# A helical minibinder against a YbaK-domain protein

The binder covers a patch of strands, loops and flanking helices on a YbaK/aminoacyl-tRNA synthetase-associated domain-containing protein from unclassified Candidatus Micrarchaeota. The patch has a largely nonpolar middle and charged edges.

Target sequence: MGEEQFNEIKRVLDSLSVAYEVIEHEAVRTSEEAAAVRGTRLSQGVKAMVIRIKAGGKKVFLVAALPADRRVDLAKLAERLKGELKLARPEEILEVTGCEVGGVPPLGHGLPILFDSSIFAEPEVEFNAGLKTRSIKVSSEGLRKAFESIGAAEFDLASSS

Starting binder, 73 residues: RRRRRRRRAGAEEGMIEFLKIYGSPEFFAPAIKSDNISDFEPYLAKMESDLAKVVLVFLKVLFRLRRRRRRRR

In silico complex, binder last:
Amino acid sequence: MGEEQFNEIKRVLDSLSVAYEVIEHEAVRTSEEAAAVRGTRLSQGVKAMVIRIKAGGKKVFLVAALPADRRVDLAKLAERLKGELKLARPEEILEVTGCEVGGVPPLGHGLPILFDSSIFAEPEVEFNAGLKTRSIKVSSEGLRKAFESIGAAEFDLASSS
Amino acid sequence: RRRRRRRRAGAEEGMIEFLKIYGSPEFFAPAIKSDNISDFEPYLAKMESDLAKVVLVFLKVLFRLRRRRRRRR
């Protein structure tokens, strides 16, 4: 579970000559746990929220990537989309990403990706890389290149407040 | 294996249904069979810019799924 997604992330980064570090650690479930085990600030984390859109009797999924210390604001996305938006359930997450909760990466899963530009306020970022025990550390510039290379789009996703 | 096949088939079907919500069935149906994003430009140009971003992301994934299916035949 998640090894294929981890390998895909590496393939993308390698193809762009983006330097990255693989960090192995104990299993984590939350962004707070991930930051603690990595020894990093929560704001350096990039979390991947799997969003379910139910429209026309069908479910479709996308990944919203944003800083781990922010909350996703589904209302902002719902203003543009028709259909019912919810966070995907754990069983749906595994089905559509191949990753367990706590291991879902912001890319490498093959789903549509939207990312919040506030990710790039940090010069270096870390994310769960397909497995609950494995993270990637990379420059935020490198992550932006990766997102752009696979057709991801910038979208205002995070709660203002 | 069966999980991957089901997941891929359901993803494409869902993406097609999602895309139909935002376009005329008569126009989107021929264009959805296309592997050329430029065929969608007239529809994308009429959309609000944030919506167009989302639709374009879905189109790119749909085309990627179609290429993978064709290569595996």
């Amino acid at each position: 579970m998640g090894e294929e997604q981890f390998n895909e992330i590496k393939r993308v980064l390698d193809s762009l000559s983006v330097a990255y570090e693989v960090i192995e650690h104990e299993a984590v479930r939350t962004s707070e746990e991930a930051a603690a085990v990595r020894g990093t600030r929560l704001s350096q984390g990039v979390k991947a929220m799997v969003i379910r859109i139910k429209a026309g009797g069908k479910k479709v999924f996308l990944v919203a990537a944003l800083p781990a210390d922010r909350r996703v604001d589904l209302a902002k996305l719902a203003e543009r989309l028709k259909g019912e938006l919810k966070l995907a359930r754990p069983e749906e997450i595994l089905e559509v990403t191949g990753c367990e909760v706590g291991g879902v990466p912001p890319l490498g899963h093959g789903l549509p990706i939207l990312f919040d530009s506030s990710i790039f306020a940090e010069p270096e970022v870390e994310f769960n890389a397909g497995l609950k025990t494995r993270s990637i550390k990379v420059s935020s510039e490198g992550l932006r290149k990766a997102f752009e290379s696979i057709g991801a789009a910038e979208f205002d996703l995070a709660s203002s407040s | 294996r069966r999980r991957r096949r089901r997941r891929r088939a359901g993803a494409e079907e869902g993406m097609i249904e999602f895309l139909k919500i935002y376009g005329s069935p008569e126009f989107f149906a021929p264009a959805i069979k296309s592997d050329n994003i430029s065929d969608f430009e007239p529809y994308l140009a009429k959309m609000e810019s944030d919506l167009a971003k989302v639709v374009l992301v879905f189109l790119k994934v749909l085309f990627r799924l179609r290429r993978r299916r064709r290569r595996r035949r």

The binder's first and fourth helices lie across target V60, L62, L81, P112 and F155, with salt bridges to target E4, K58 and R80. All structures and outcomes here come from computational predictions assessed at the interface, not from measurement. Each variant is compared with its parent, the best design so far.

## The rim and the nonpolar middle

R to I at position 7, against the starting design, is a tie in predicted binding. Binder R7, in the first helix, lies against target E95 and hydrogen bonds to its backbone, while isoleucine makes no lasting contact. That interaction seems dispensable here, and the parent stays.

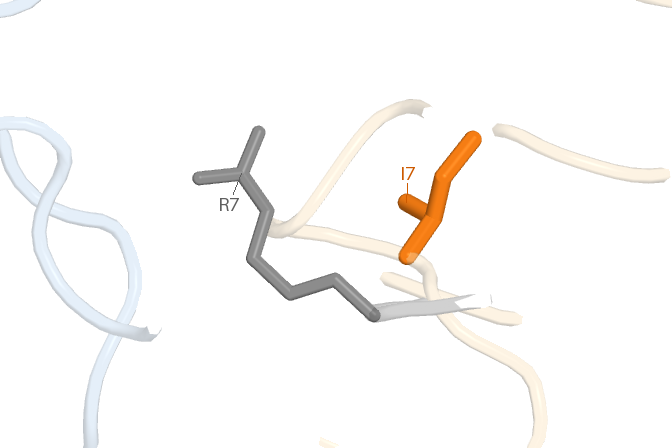
R to I at position 7, with the old binder overlaid on the new pose, the old side chain gray and the new orange; target residues, blue in close-ups, are too distant to appear. Dashes in these pictures mark polar contacts in a single prediction; the discussion ignores those that don't recur across predictions.

The modeled complex suggests that E to D at position 13 with K to L at position 60 greatly loosens binding. In the parent, binder E13 forms a salt bridge with target K58, and binder K60 rests on target G151. Aspartate shortens the reach and leucine removes a charge, but the variant has no reliable placement to show which matters.

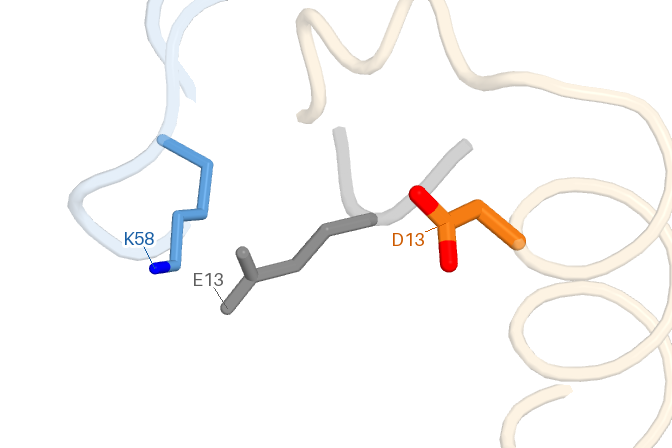
E to D at position 13 beside target K58, with the variant overlaid on the parent's pose.

With F to V at position 28, L to D at 51 and V to S at 61, predicted engagement with the target fades. Binder position 28 stays out of contact, and S61 still touches target P112. Binder D51 gains a salt bridge to target K82, but binder E48 loses its bridge to target R80, and binder V54 leaves target L114. A charge introduced beside the nonpolar patch may cost more than it brings.

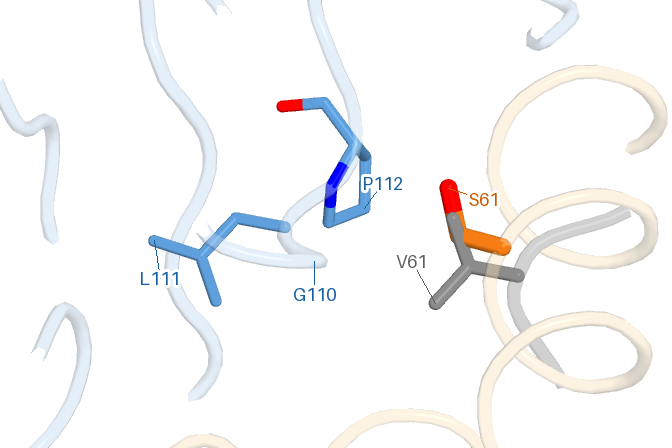
V to S at position 61, with target G110, L111 and P112.

The variant with E to Q at position 48 and V to M at 54 is expected to bind far less avidly than the parent. Glutamine lacks the charge that pairs binder E48 with target R80, and methionine is longer and more flexible than the valine touching target L114 and F155. With no dependable pose, either could be responsible.

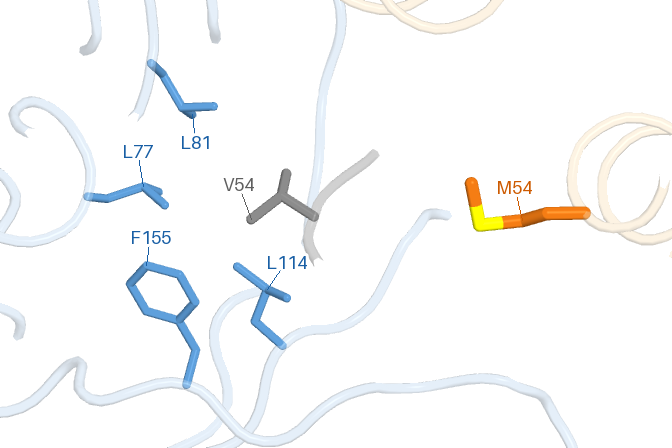
V to M at position 54 near target L77, L81, L114 and F155, with the variant overlaid on the parent's pose.

V to I at position 54, alone, gives the variant the advantage in predicted binding. This fourth-helix residue keeps target F155 and exchanges L114 for L81. Isoleucine retains valine's branched shape and adds one carbon, which plausibly fills the space better. This variant becomes the parent.

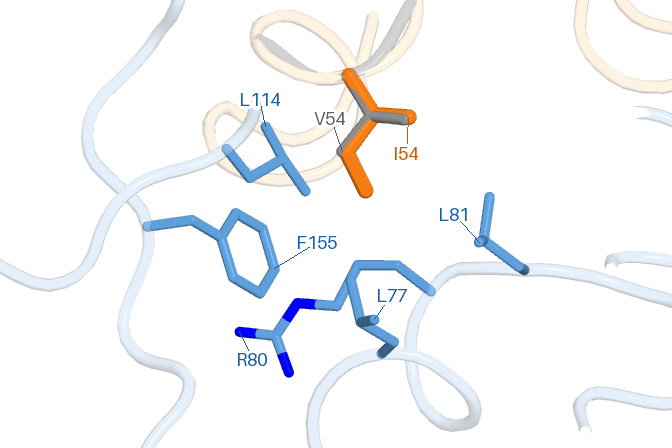
V to I at position 54, with target L77, R80, L81, L114 and F155.

## Along the two contact helices

The modeled complex suggests that E to I at position 13 with Y to R at 22 loosens binding. Binder I13 touches target K58 but cannot form a salt bridge. Binder R22, like the tyrosine, contacts target L81 and hydrogen bonds to the K82 backbone, adding a bond to the L81 backbone. The lost charge pair or the lost ring may outweigh that addition.

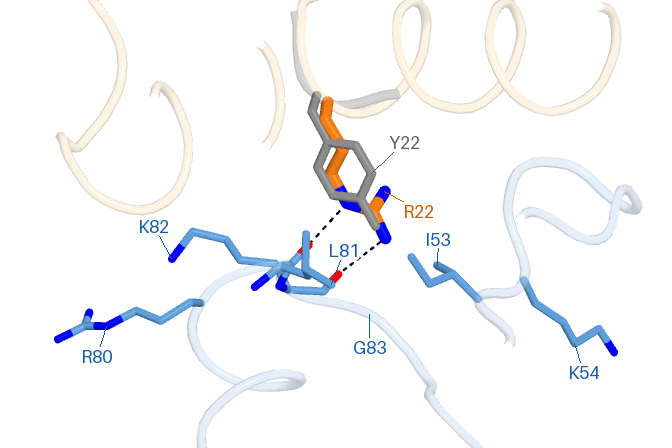
Y to R at position 22, with target residues including L81 and K82.

With A to L at position 11, I to V at 21 and V to T at 61, engagement is predicted to intensify. Where alanine made no stable contact, binder L11 reaches target V96 and L111. Binder V21 keeps target A55 but releases K82, and binder T61 adds target L111 to its P112 contact. The leucine's new nonpolar packing is an attractive explanation, though it is not isolated. All three substitutions carry forward.

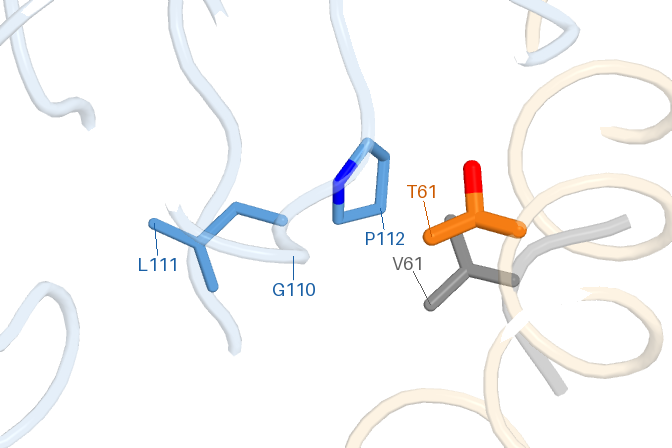
V to T at position 61, with target G110, L111 and P112.

Combining R to W at position 8, E to R at 17 and Y to L at 22 is expected to make binding less avid. Binder position 8 trades a salt bridge with target E4 for contact with target G110. Binder R17 loses target G56 and sets a positive charge against target K58. Binder L22 touches target L81 but cannot reproduce tyrosine's hydrogen bond to its backbone. Each could contribute.

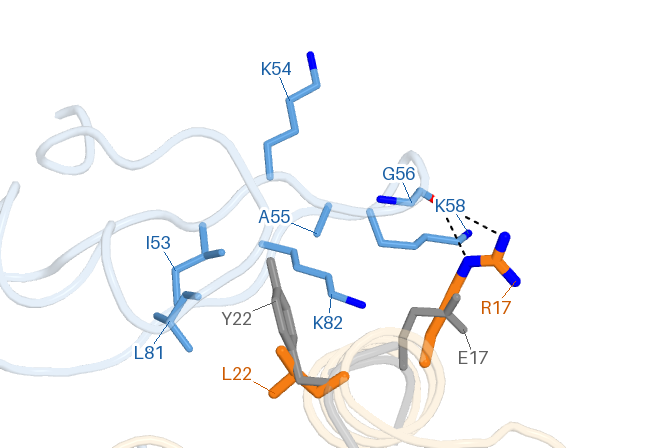
E to R at position 17 and Y to L at 22, with target residues including G56, K58 and L81.

R to S at position 7, K to Q at 60 and T to D at 61 leave the parent with a large predicted advantage. In this parent, binder R7 bridges to target E4 and lies against E95 and V96. Serine loses all of this, and binder R4 and R8 also lose their bridges to target E4. Binder Q60 still meets target G151, while binder D61 loses target L111 and puts a probably unwelcome charge against nonpolar P112.

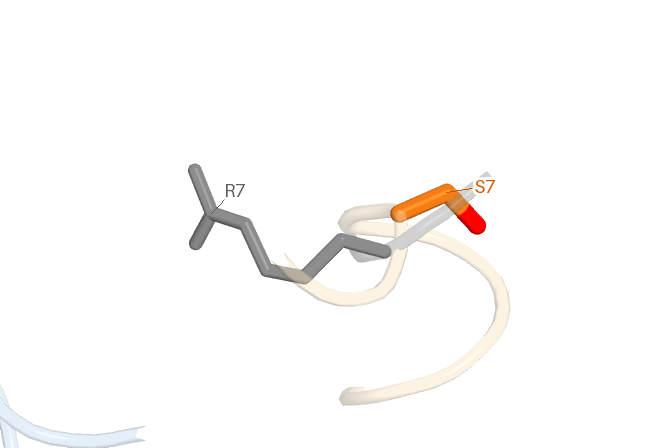
R to S at position 7, with the old binder overlaid on the new pose and no target residue near enough to draw.

The modeled complex suggests that V to Y at position 57, K to R at 60 and R to F at 64 sharply loosen binding. In the parent, binder V57 fits against target P112, I113 and A153, binder K60 touches target G151, and binder R64 pairs with target E8. Tyrosine might crowd the valine's site, and phenylalanine cannot form the salt bridge, but the variant's pose is too uncertain to tell.

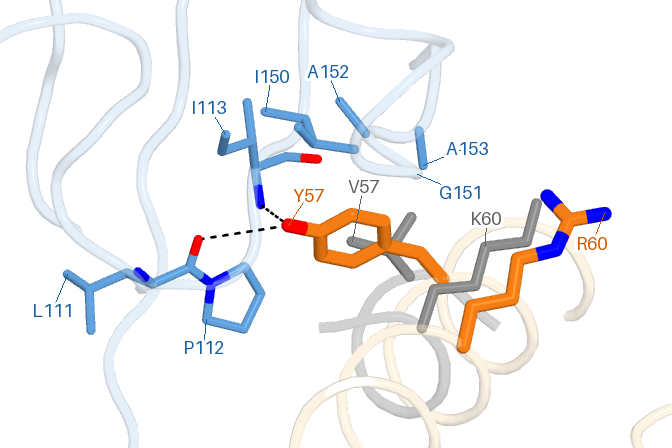
V to Y at position 57 and K to R at 60, with target residues including P112, G151 and A153.

## Around target R80 and L81

With Y to L at position 22 alone, computed engagement fades. Binder Y22 lies against target L81 and hydrogen bonds to its backbone, whereas leucine only grazes target K82. Tyrosine's reach and hydroxyl appear useful here, and their loss may explain part of the earlier result that included this substitution.

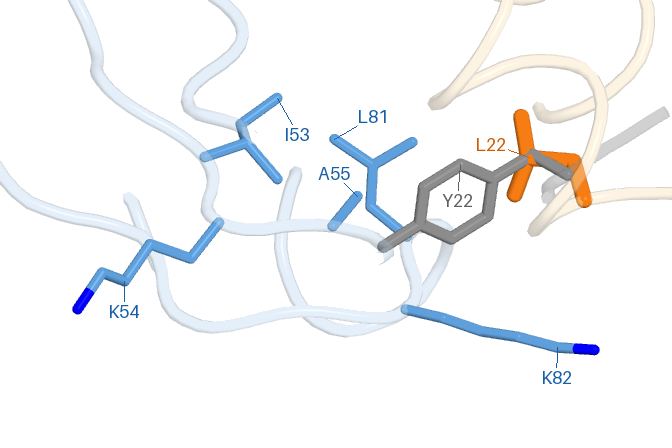
Y to L at position 22, with target I53, K54, A55, L81 and K82.

The variant with E to M at position 48, K to M at 60 and R to Y at 71 is predicted to bind far less avidly. It removes the charge pairing binder E48 with target R80, along with the lysine beside target G151. Binder R71 has no regular target contact to lose. No trustworthy pose emerges, so the cause remains open.

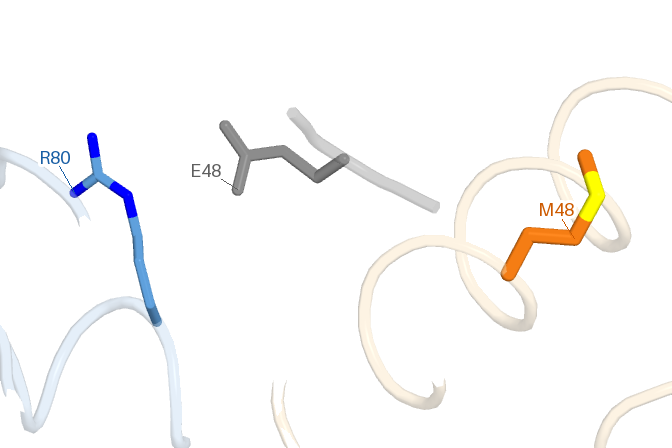
E to M at position 48 beside target R80, with the variant overlaid on the parent's pose.

## The second helix and the aromatic contacts

F to V at position 28, alone, ties with the parent in predicted binding and is not kept. Neither side chain at this second-helix position holds a target contact. This suggests that the earlier loss involving it arose from binder position 51 or 61, although the parent has since changed.

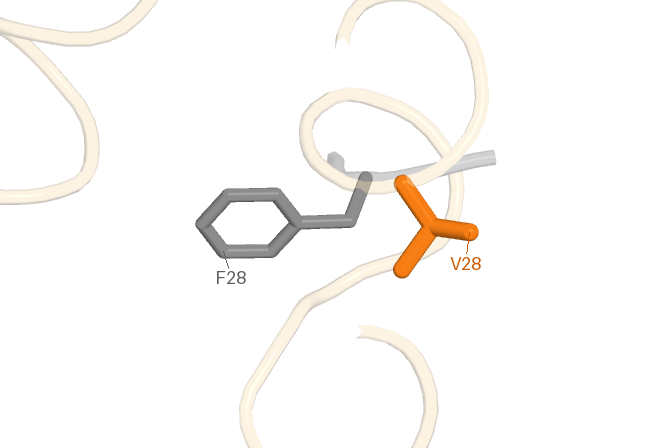
F to V at position 28, with no target residue close enough to show.

The modeled complex suggests that F to L at positions 18 and 58, with T to I at 61, greatly loosens binding. In the parent, binder F18 covers target V60 and L81, binder F58 covers target V60, L62 and P112, and binder T61 meets target L111 and P112. Leucines may leave this surface underfilled, though the variant has no reliable pose to confirm it.

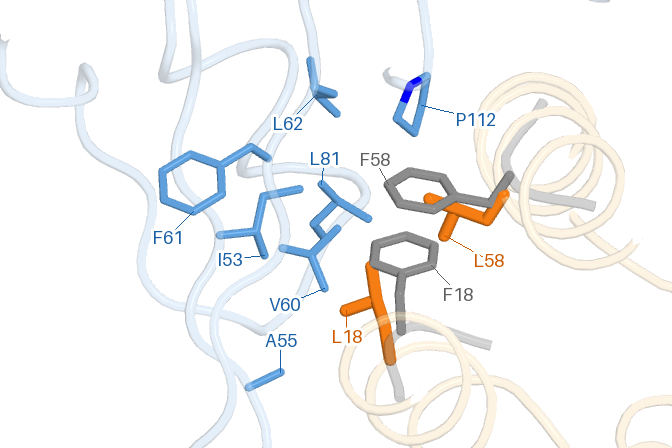
F to L at positions 18 and 58, with target residues including V60, L62, L81 and P112.

With F to Y at position 18, Y to M at 22 and N to S at 36, engagement is expected to fade. Binder Y18 keeps target V60 but leaves L81, reaching I53, A55 and K82 and hydrogen bonding to the K82 backbone. Binder M22 touches target L81 without the hydrogen bond, binder E17 loses its contacts, and binder position 36 remains off the interface. The new contacts apparently do not compensate.

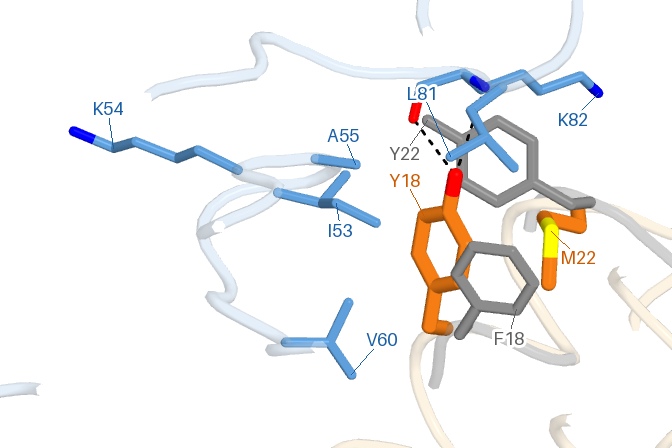
F to Y at position 18 and Y to M at 22, with target residues including V60, L81 and K82.

## The target's N-terminal helix

The variant with R to E at position 4 and R to Y at 64 is predicted to bind more avidly than the parent. Binder position 4 gives up its salt bridge with target E4 and now sits near that like charge, but hydrogen bonds to target Q5. Binder R64 paired with target E8 while lying close to positive R11; tyrosine hydrogen bonds to both and keeps target I150. Relief of that repulsion may explain the gain, though neither substitution is tested alone. Both are kept.

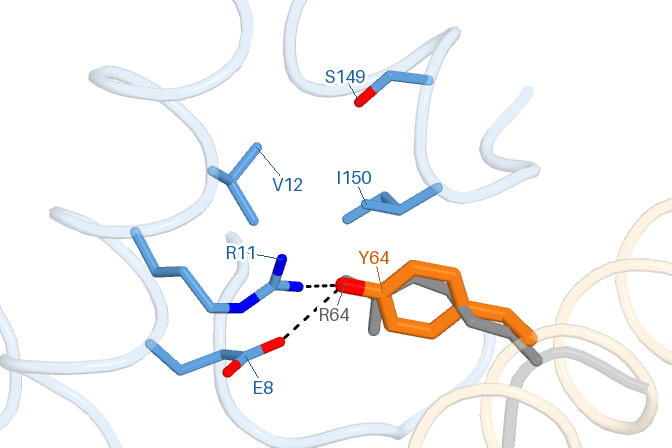
R to Y at position 64, with target E8, R11, V12, S149 and I150.

## What this surface wants

The best design carries E4, L11, V21, I54, T61 and Y64. Its interface is confidently modeled, and its predicted binding is far better than the starting design's.

Final sequence: RRRERRRRAGLEEGMIEFLKVYGSPEFFAPAIKSDNISDFEPYLAKMESDLAKIVLVFLKTLFYLRRRRRRRR

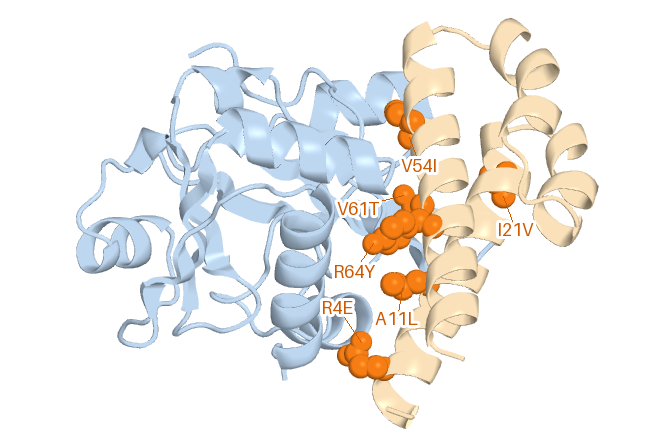
The final complex, with the target pale blue, the binder pale orange and side chains differing from the start as orange spheres.

The predictions favor a closely fitted nonpolar middle: binder F18 and F58 over target V60, binder I54 against target L81 and F155, and binder L11 against target V96 and L111. Beside target P112, they favor compact, uncharged residues at binder positions 57 and 61. At the edges, they favor tyrosines at binder positions 22 and 64, and acids at 13, 48 and 50 facing target K58 and R80. The evidence is cleanest for binder I54 and Y22, whose positions are tested alone.

The predictions argue against shrinking the aromatic contacts, adding charge beside the nonpolar patch or removing the rim's acidic partners. Every variant replacing binder K60 fares far worse, always alongside other substitutions, so keeping it is prudent even though its modest contact with target G151 does not explain the pattern.